The target is the FaeA/PapI family transcriptional regulator from Aeromonas hydrophila.

Target sequence: MTTTKQQRTRCSCMRRDIVAFLATCPAPATTAEVGKALNISVYSARYQLRCLALAGVVQELNRGKGAKIRWTVCRD

Starting nanobody, numbered sequentially along the chain: QVQLVESGGGLVQAGGSLRLSCAASGFTSSSTSVAWYRQAPGKEREWVAAILGPGNYTKYADSVKGRFTISRDNAKNTVYLQMNSLKPEDTAVYYCYVYYGKEYWGQGTQVTVSA

Backbone model:
């Protein structure tokens, strides 16, 4: 199996799909919602979202103490 | 170039059904997220339903839950909105929406539900 090539291709598509999902949601989404939409684990979703946030593509929203982290697309 | 074309709108009596289509072109993935919005005269555009990501996660506004069903046909690169048990308050122009680098909207299709 060609796992390394498929893994890189899947990660690239995954990040594109995360951005499309966040832009299409009616409100900022939790990490778990991203995982469900992409059919990936919450762990993978968190990793990808943190990478996208470091790249300035998405942003983490803090809604107060104890609230789950929510994500949205950075808009120009 | 990304294009979205809605069709299937029309005039129907309350309690009736319509199926809207959103035919997409200009992007290579049929697994992206697609939403339907609607706008009634004098009101702001409101989100109605979405089919989200390659997992085909569906979400609905509370006002349409149980009556509307979103689905997609990857072979035709088309997303459908099946609208059942229509009410006069469902009267609006319906738009499909994608984000693919930027926002893309269709031209809209009119749905009119008479009492």
């Amino acid at each position: 199996m060609t796992t390394t090539k498929q893994q890189r291709t899947r990660c690239s598509c995954m990040r594109r799909d995360i951005v499309a999902f966040l832009a299409t949601c009616p409100a900022p989404a939790t990490t778990a919602e991203v995982g469900k939409a992409l059919n990936i684990s919450v762990y993978s979703a968190r990793y990808q979202l943190r990478c996208l946030a470091l790249a300035g593509v998405v942003q983490e929203l803090n809604r107060g103490k104890g609230a789950k982290i929510r994500w949205t697309v950075c808009r120009d | 170039q990304v294009q979205l074309v809605e069709s299937g709108g029309g005039l129907v009596q309350a309690g009736g059904s319509l199926r809207l289509s959103c035919a997409a072109s200009g992007f290579t993935s049929s697994s992206t997220s697609v939403a339907w919005y609607r706008q009634a005269p004098g009101k702001e555009r409101e989100w109605v339903a979405a089919i989200l990501g390659p997992g085909n996660y569906t979400k609905y506004a509370d006002s349409v839950k149980g009556r509307f069903t979103i689905s997609r046909d990857n072979a035709k690169n088309t997303v459908y909105l099946q609208m059942n048990s229509l009410k006069p308050e469902d009267t609006a122009v319906y738009y499909c929406y994608v984000y693919y680098g930027k926002e893309y909207w269709g031209q809209g299709t009119q749905v009119t539900v008479s009492a």

All structures and outcomes described here come from computation, and none has been measured experimentally.

The first candidate gives the binder histidine in place of Thr32, alanine in place of Ser33 and arginine in place of Gly55. Thr32 grazes target Ala20, Ser33 rests on target Thr24, and Gly55 shares a main-chain hydrogen bond with target Ala37. Predicted binding is far weaker than for the starting design, which remains the baseline. No reliable pose emerges, so the responsible replacement is hard to identify.

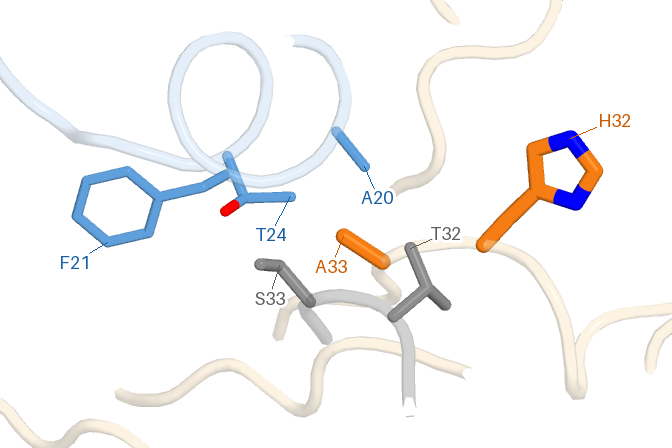
Alanine in place of Ser33 and histidine in place of Thr32 (old side chains gray, new ones orange), with target Ala20, Phe21 and Thr24 in blue. Throughout, dashed lines are the polar contacts of just the one model drawn; the text goes by what most predictions agree on, which may be fewer bonds.

Aspartate in place of Ser33 and leucine in place of Gly55 alter the same contacts with target Thr24 and Ala37. Computed binding goes down steeply, again without a dependable pose. A carboxylate may be poorly solvated at position 33, or the loop may need glycine's conformational freedom at 55.

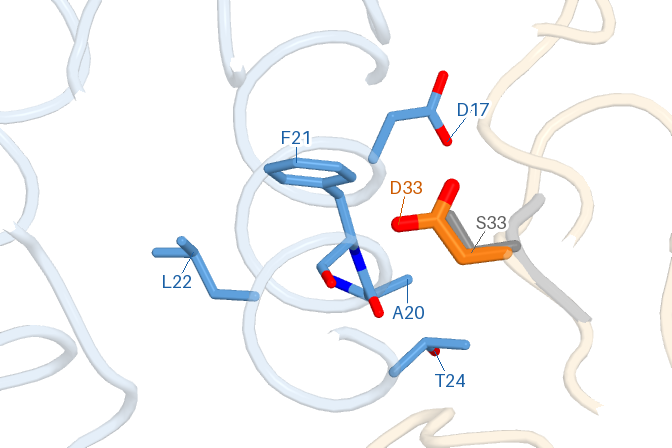
Aspartate in place of Ser33, overlaid on the baseline pose near target Ala20, Phe21 and Thr24.

Next come tyrosine in place of Ser31, alanine in place of Ser33 and tyrosine in place of Leu52. On the target, Ser31 brushes Asp17, Ser33 meets Thr24, and Leu52 covers Phe21, Thr24 and Cys25. Predicted binding is essentially unchanged, and the baseline stays. Ala33 adds a contact with target Ala20, while Tyr52 lies against target Phe21, Cys25 and Ala37 and hydrogen-bonds to the Thr24 backbone. Such gains may be offset by losing both the Gly55 hydrogen bond and binder Pro54's contact with target Leu38.

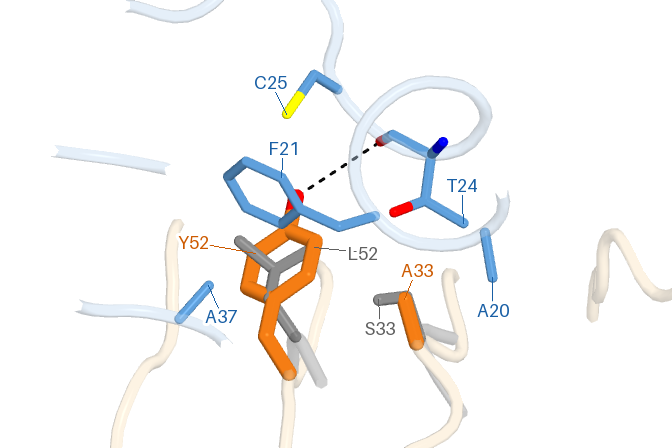
Tyrosine in place of Leu52 and alanine in place of Ser33, with target Ala20, Phe21, Thr24, Cys25 and Ala37.

Another candidate combines tyrosine in place of Ser29, asparagine in place of Ser31, arginine in place of Gly55 and glutamine in place of Tyr97. Ser29 has no stable partner, while the others meet target Asp17 (lightly), Ala37 and Thr24, respectively. The combination is computed to be highly unfavorable, and its pose is uncertain. Losing Gly55 is again a suspect, as is losing the ring at 97.

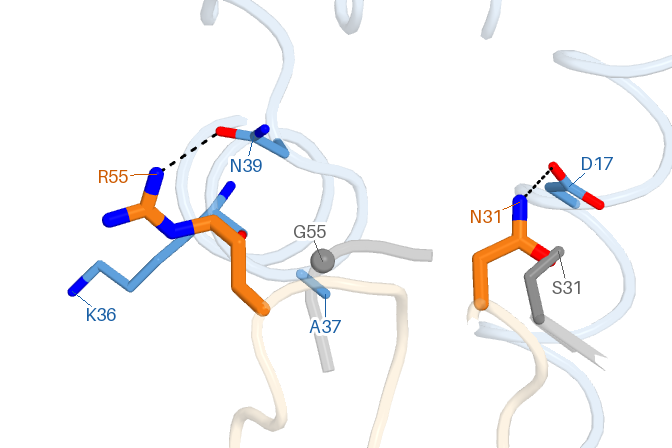
Arginine in place of Gly55 and asparagine in place of Ser31, with target Asp17, Lys36, Ala37 and Asn39.

Lysine in place of Ser33 is paired with tryptophan in place of Tyr99. The serine sits on target Thr24, and the tyrosine on target Val19 and Ala23. Computed binding drops sharply. There is no trustworthy pose to inspect, but either larger side chain could crowd this target helix.

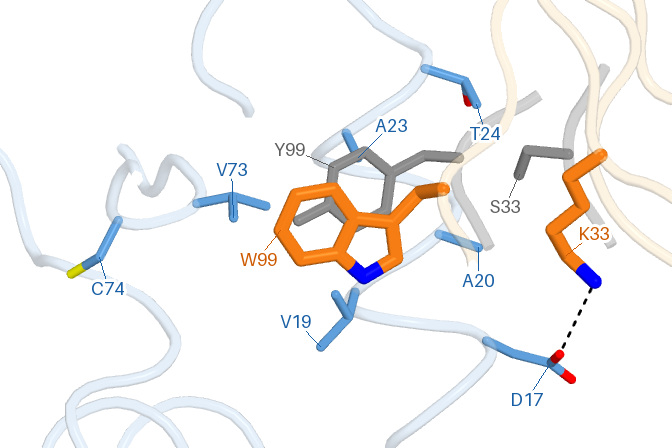
Tryptophan in place of Tyr99 and lysine in place of Ser33, with target Val19, Ala20, Ala23 and Thr24.

The binder then receives isoleucine in place of Ser29, glycine in place of Ser31, proline in place of Ser33 and alanine in place of Leu52. Only Ser33 and Leu52 have substantial contacts, both around target Thr24. Predicted binding holds about level, leaving the baseline as it is. Pro33 spreads across target Ala20, Phe21 and Thr24, and binder Tyr57 also reaches Phe21. This may compensate for Ala52 retaining only Phe21 and for the loss of the Gly55 hydrogen bond.

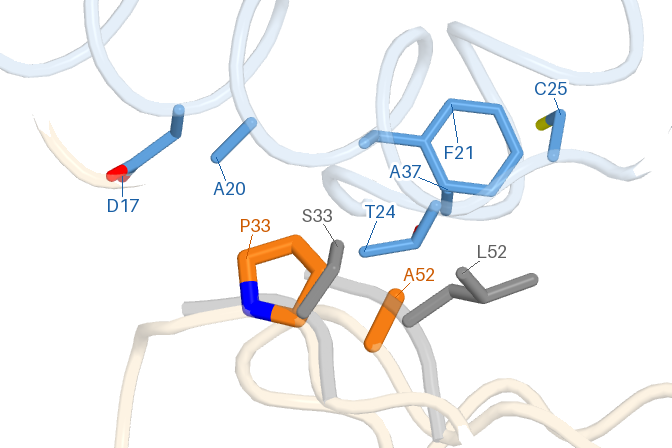
Proline in place of Ser33 and alanine in place of Leu52, with target Ala20, Phe21, Thr24 and Cys25.

Tryptophan in place of Ser29 comes with phenylalanine in place of Leu52. Ser29 lacks a steady contact, whereas Leu52 lies over target Phe21, Thr24 and Cys25. Predicted binding is stronger, and this candidate becomes the baseline. Phe52 keeps the same partners, binder Ala35 now meets target Thr24, and Trp29 finds no lasting partner. The aromatic ring probably fills this largely nonpolar patch better, although the two replacements are not tested separately.

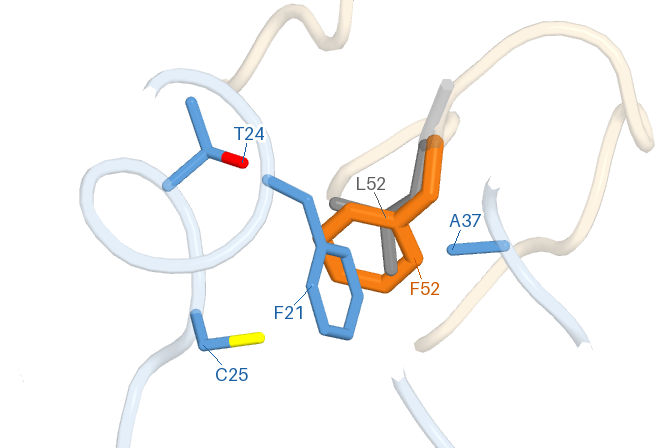
Phenylalanine in place of Leu52, with target Phe21, Thr24, Cys25 and Ala37.

Onto that baseline go glutamine in place of Val34, histidine in place of Pro54, glutamine in place of Tyr97 and tryptophan in place of Tyr100. On the target, Val34 skims Thr24, Tyr97 presses against it, Pro54 meets Leu38 and Tyr100 lies along Arg16. Predicted binding is much weaker, and the binder cannot be placed reliably. Exchanging several packing residues for more polar ones is a plausible cause.

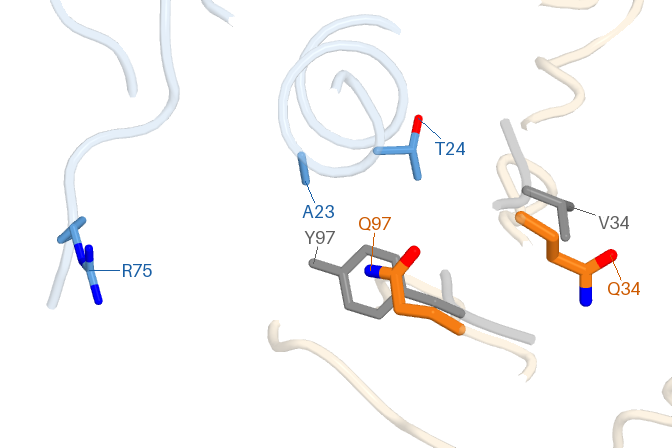
Glutamine in place of both Tyr97 and Val34, with target Ala23, Thr24 and Arg75.

The next candidate carries glycine in place of Ser30, alanine in place of Ser33, glutamate in place of Phe52 and arginine in place of Tyr57. Ser30 has no regular partner, Ser33 now touches target Ala20 and Thr24, Phe52 covers the target's Phe21 patch, and Tyr57 leans on target Lys36 and Ala37. Computed binding goes down. Glu52 loses target Thr24 and Cys25, and Arg57 brings a positive charge close to Lys36. These costs seem to outweigh gains that include hydrogen bonds from binder Ser31 and Thr32 to target Asp17.

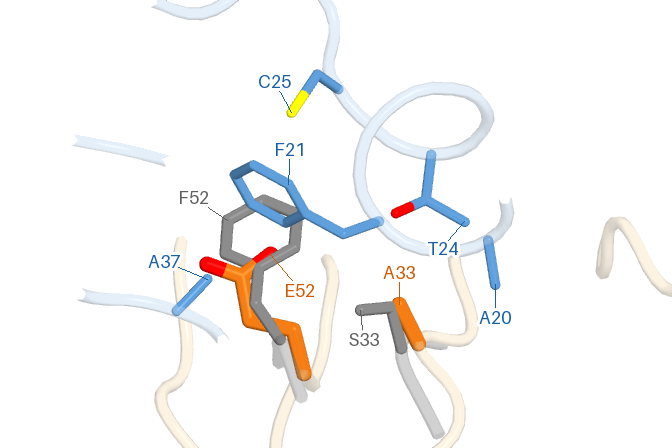
Glutamate in place of Phe52 and alanine in place of Ser33, with target Ala20, Phe21, Thr24, Cys25 and Ala37.

Asparagine in place of Val34, leucine in place of Phe52 and glutamine in place of Tyr57 follow. On the target, the old residues respectively graze Thr24, cover the Phe21 patch and touch Lys36 and Ala37. This set is computed to be very unfavorable, with no convincing pose. Leucine supports a pose in the starting design, so the polar replacements probably contribute.

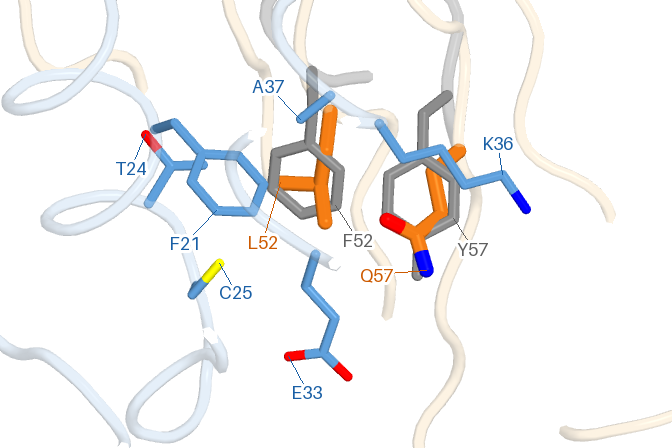
Leucine in place of Phe52 and glutamine in place of Tyr57, with target Phe21, Thr24, Cys25, Lys36 and Ala37.

Leucine in place of Phe52 is also tried with alanine in place of Ser33 and lysine in place of Glu103. Phe52 and Ser33 both contact target Thr24, and Glu103 forms a salt bridge with target Arg75. Computed binding falls far below the baseline. The pose is unresolved, but the charge reversal facing Arg75 is the likeliest cause, since the other two residues each occur in designs that hold a pose.

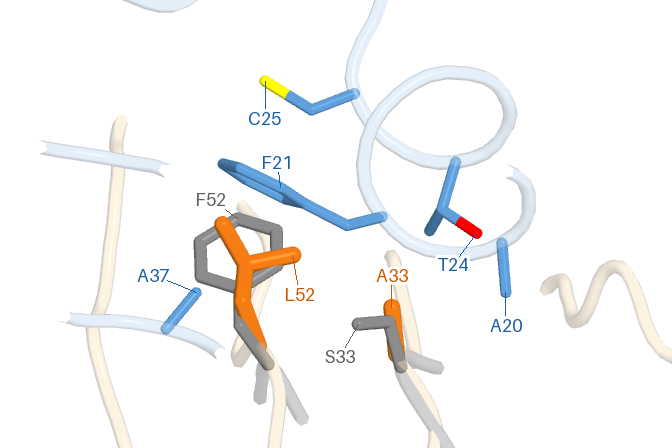
Leucine in place of Phe52 and alanine in place of Ser33, with target Ala20, Phe21, Thr24 and Cys25.

A further candidate has valine in place of Tyr57, arginine in place of Lys102 and aspartate in place of Glu103. Tyr57 contacts target Lys36 and Ala37, Lys102 has no consistent partner, and Glu103 pairs with target Arg75. Computed binding goes up, and all three replacements enter the baseline. Val57 keeps only Lys36, Arg102 remains unengaged, and Asp103 preserves the salt bridge. Shorter side chains may cost less to order, but the contacts do not clearly explain the gain.

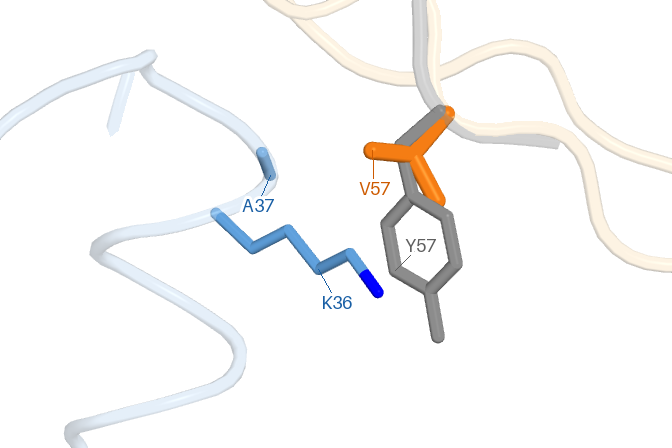
Valine in place of Tyr57, with target Lys36 and Ala37.

Proline in place of Ser33 and alanine in place of Phe52 now accompany glutamate in place of Asp103. The outgoing residues contact target Ala20 and Thr24, the Phe21 patch and Arg75, respectively. Predicted binding is far weaker. The binder shifts, Ala52 loses target Thr24 and Cys25, and Glu103 makes no salt bridge. Although binder Ala50 and Asn56 find new contacts, Pro54 leaves target Leu38, and binder Trp47 and Gly55 lose their hydrogen bonds to the target backbone. Pro33 and Ala52 appear together in an earlier neutral candidate, so their cost may depend on context, including the larger residue removed here at 52.

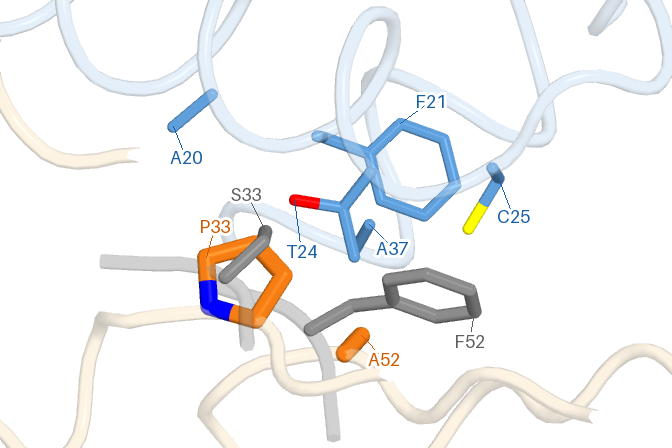
Alanine in place of Phe52 and proline in place of Ser33, with target Ala20, Phe21, Thr24, Cys25 and Ala37.

Next are aspartate in place of Ser33, glycine in place of Asn56, isoleucine in place of Val57 and histidine in place of Tyr99. On the target, Ser33 meets Ala20 and Thr24, Asn56 brushes Ala37, Val57 touches Lys36, and Tyr99 spans Val19, Ala23 and Arg75. The result is computed to be strongly unfavorable and yields no credible pose. Charge at 33 is a recurring suspect, though never isolated.

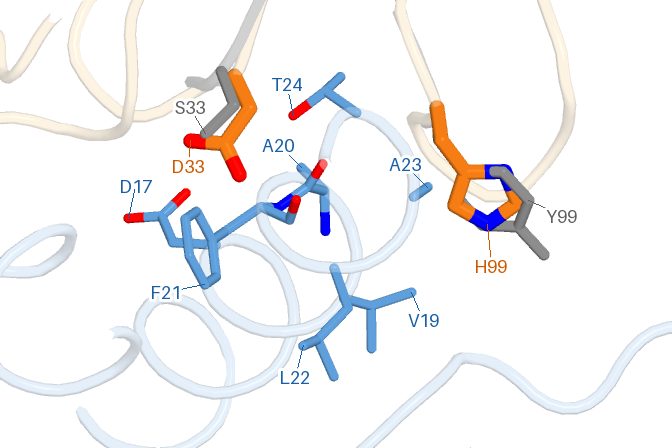
Histidine in place of Tyr99 and aspartate in place of Ser33, overlaid on the baseline pose near target Val19, Ala20, Ala23 and Thr24.

Isoleucine in place of Trp29, arginine in place of Ser30, histidine in place of Thr32 and arginine in place of Tyr100 are introduced together. Trp29 and Ser30 lack stable contacts, Thr32 skims target Asp17 and Ala20, and Tyr100 rests against target Arg16. Predicted binding is stronger, making this the baseline. Ile29 and Arg30 stay unengaged, His32 just reaches Ala20, and Arg100 sits near the like-charged Arg16, which would ordinarily be a penalty. The contacts do not account for this gain.

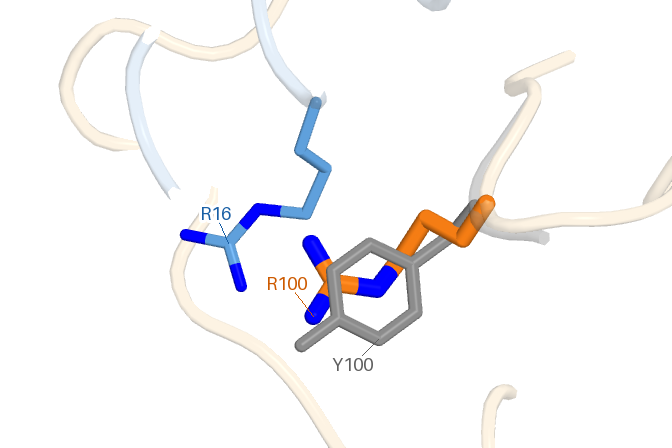
Arginine in place of Tyr100, with target Arg16.

Threonine in place of Val57 and phenylalanine in place of Tyr99 alter the residues lying on target Lys36 and on target Val19 and Ala23, respectively. Computed binding scarcely moves, and neither replacement is kept. Those contacts persist, and binder Tyr97 also reaches Ala23. Similar shapes seem to serve equally well, suggesting that the Tyr99 hydroxyl matters little.

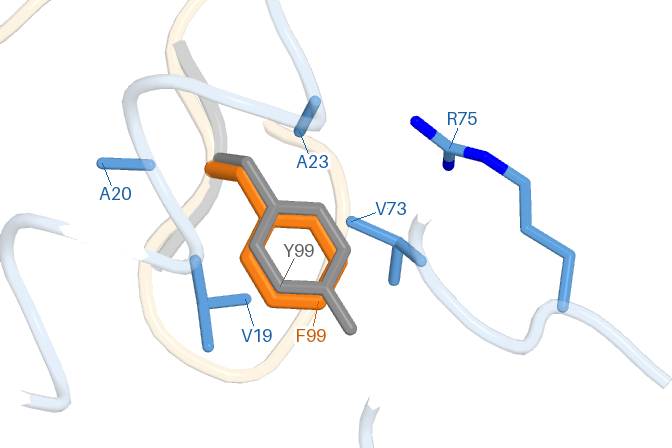
Phenylalanine in place of Tyr99, with target Val19, Ala20, Ala23, Val73 and Arg75.

The best design overall carries Ile29, Arg30, His32, Phe52, Val57, Arg100, Arg102 and Asp103. Its predicted binding is far stronger than that of the start, and its interface is modelled with moderate confidence.

Final sequence: QVQLVESGGGLVQAGGSLRLSCAASGFTIRSHSVAWYRQAPGKEREWVAAIFGPGNVTKYADSVKGRFTISRDNAKNTVYLQMNSLKPEDTAVYYCYVYRGRDYWGQGTQVTVSA

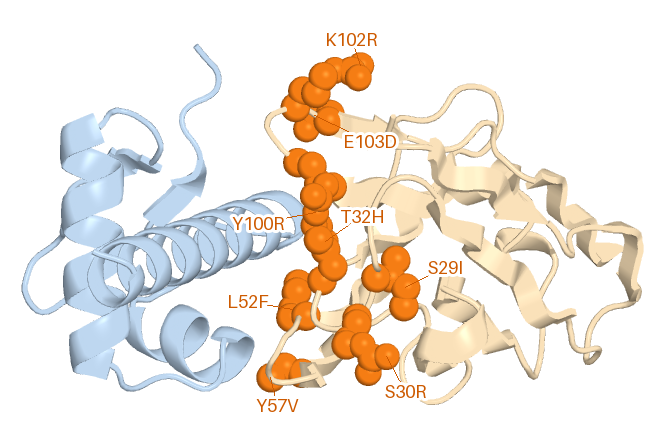
The final complex, with the target pale blue, the binder pale orange and side chains that differ from the start as orange spheres.

The predictions favor a binder that covers the target surface around Phe21, Thr24 and Cys25. Phenylalanine at binder position 52 appears to suit this patch, supported by small, uncharged residues at 33 and 35 and by the rings of Trp47 and Tyr97, which also hydrogen-bond to the target's Thr24 backbone and Arg75, respectively. Binder Pro54 and Gly55 hold target Leu38 and Ala37, with a compact neutral residue at 57 against target Lys36. Tyrosine or phenylalanine at 99 covers target Val19 and Ala23, and an acidic residue at 103 pairs with target Arg75. The residues retained at 29, 30, 32, 100 and 102 offer no clear contact-based rule.

The predictions disfavor candidates with charge at 33 or 52, a bulky residue at 55, glutamine at 97, or positive charge at 57 or 103. Because every candidate combines replacements, each of these preferences remains an inference.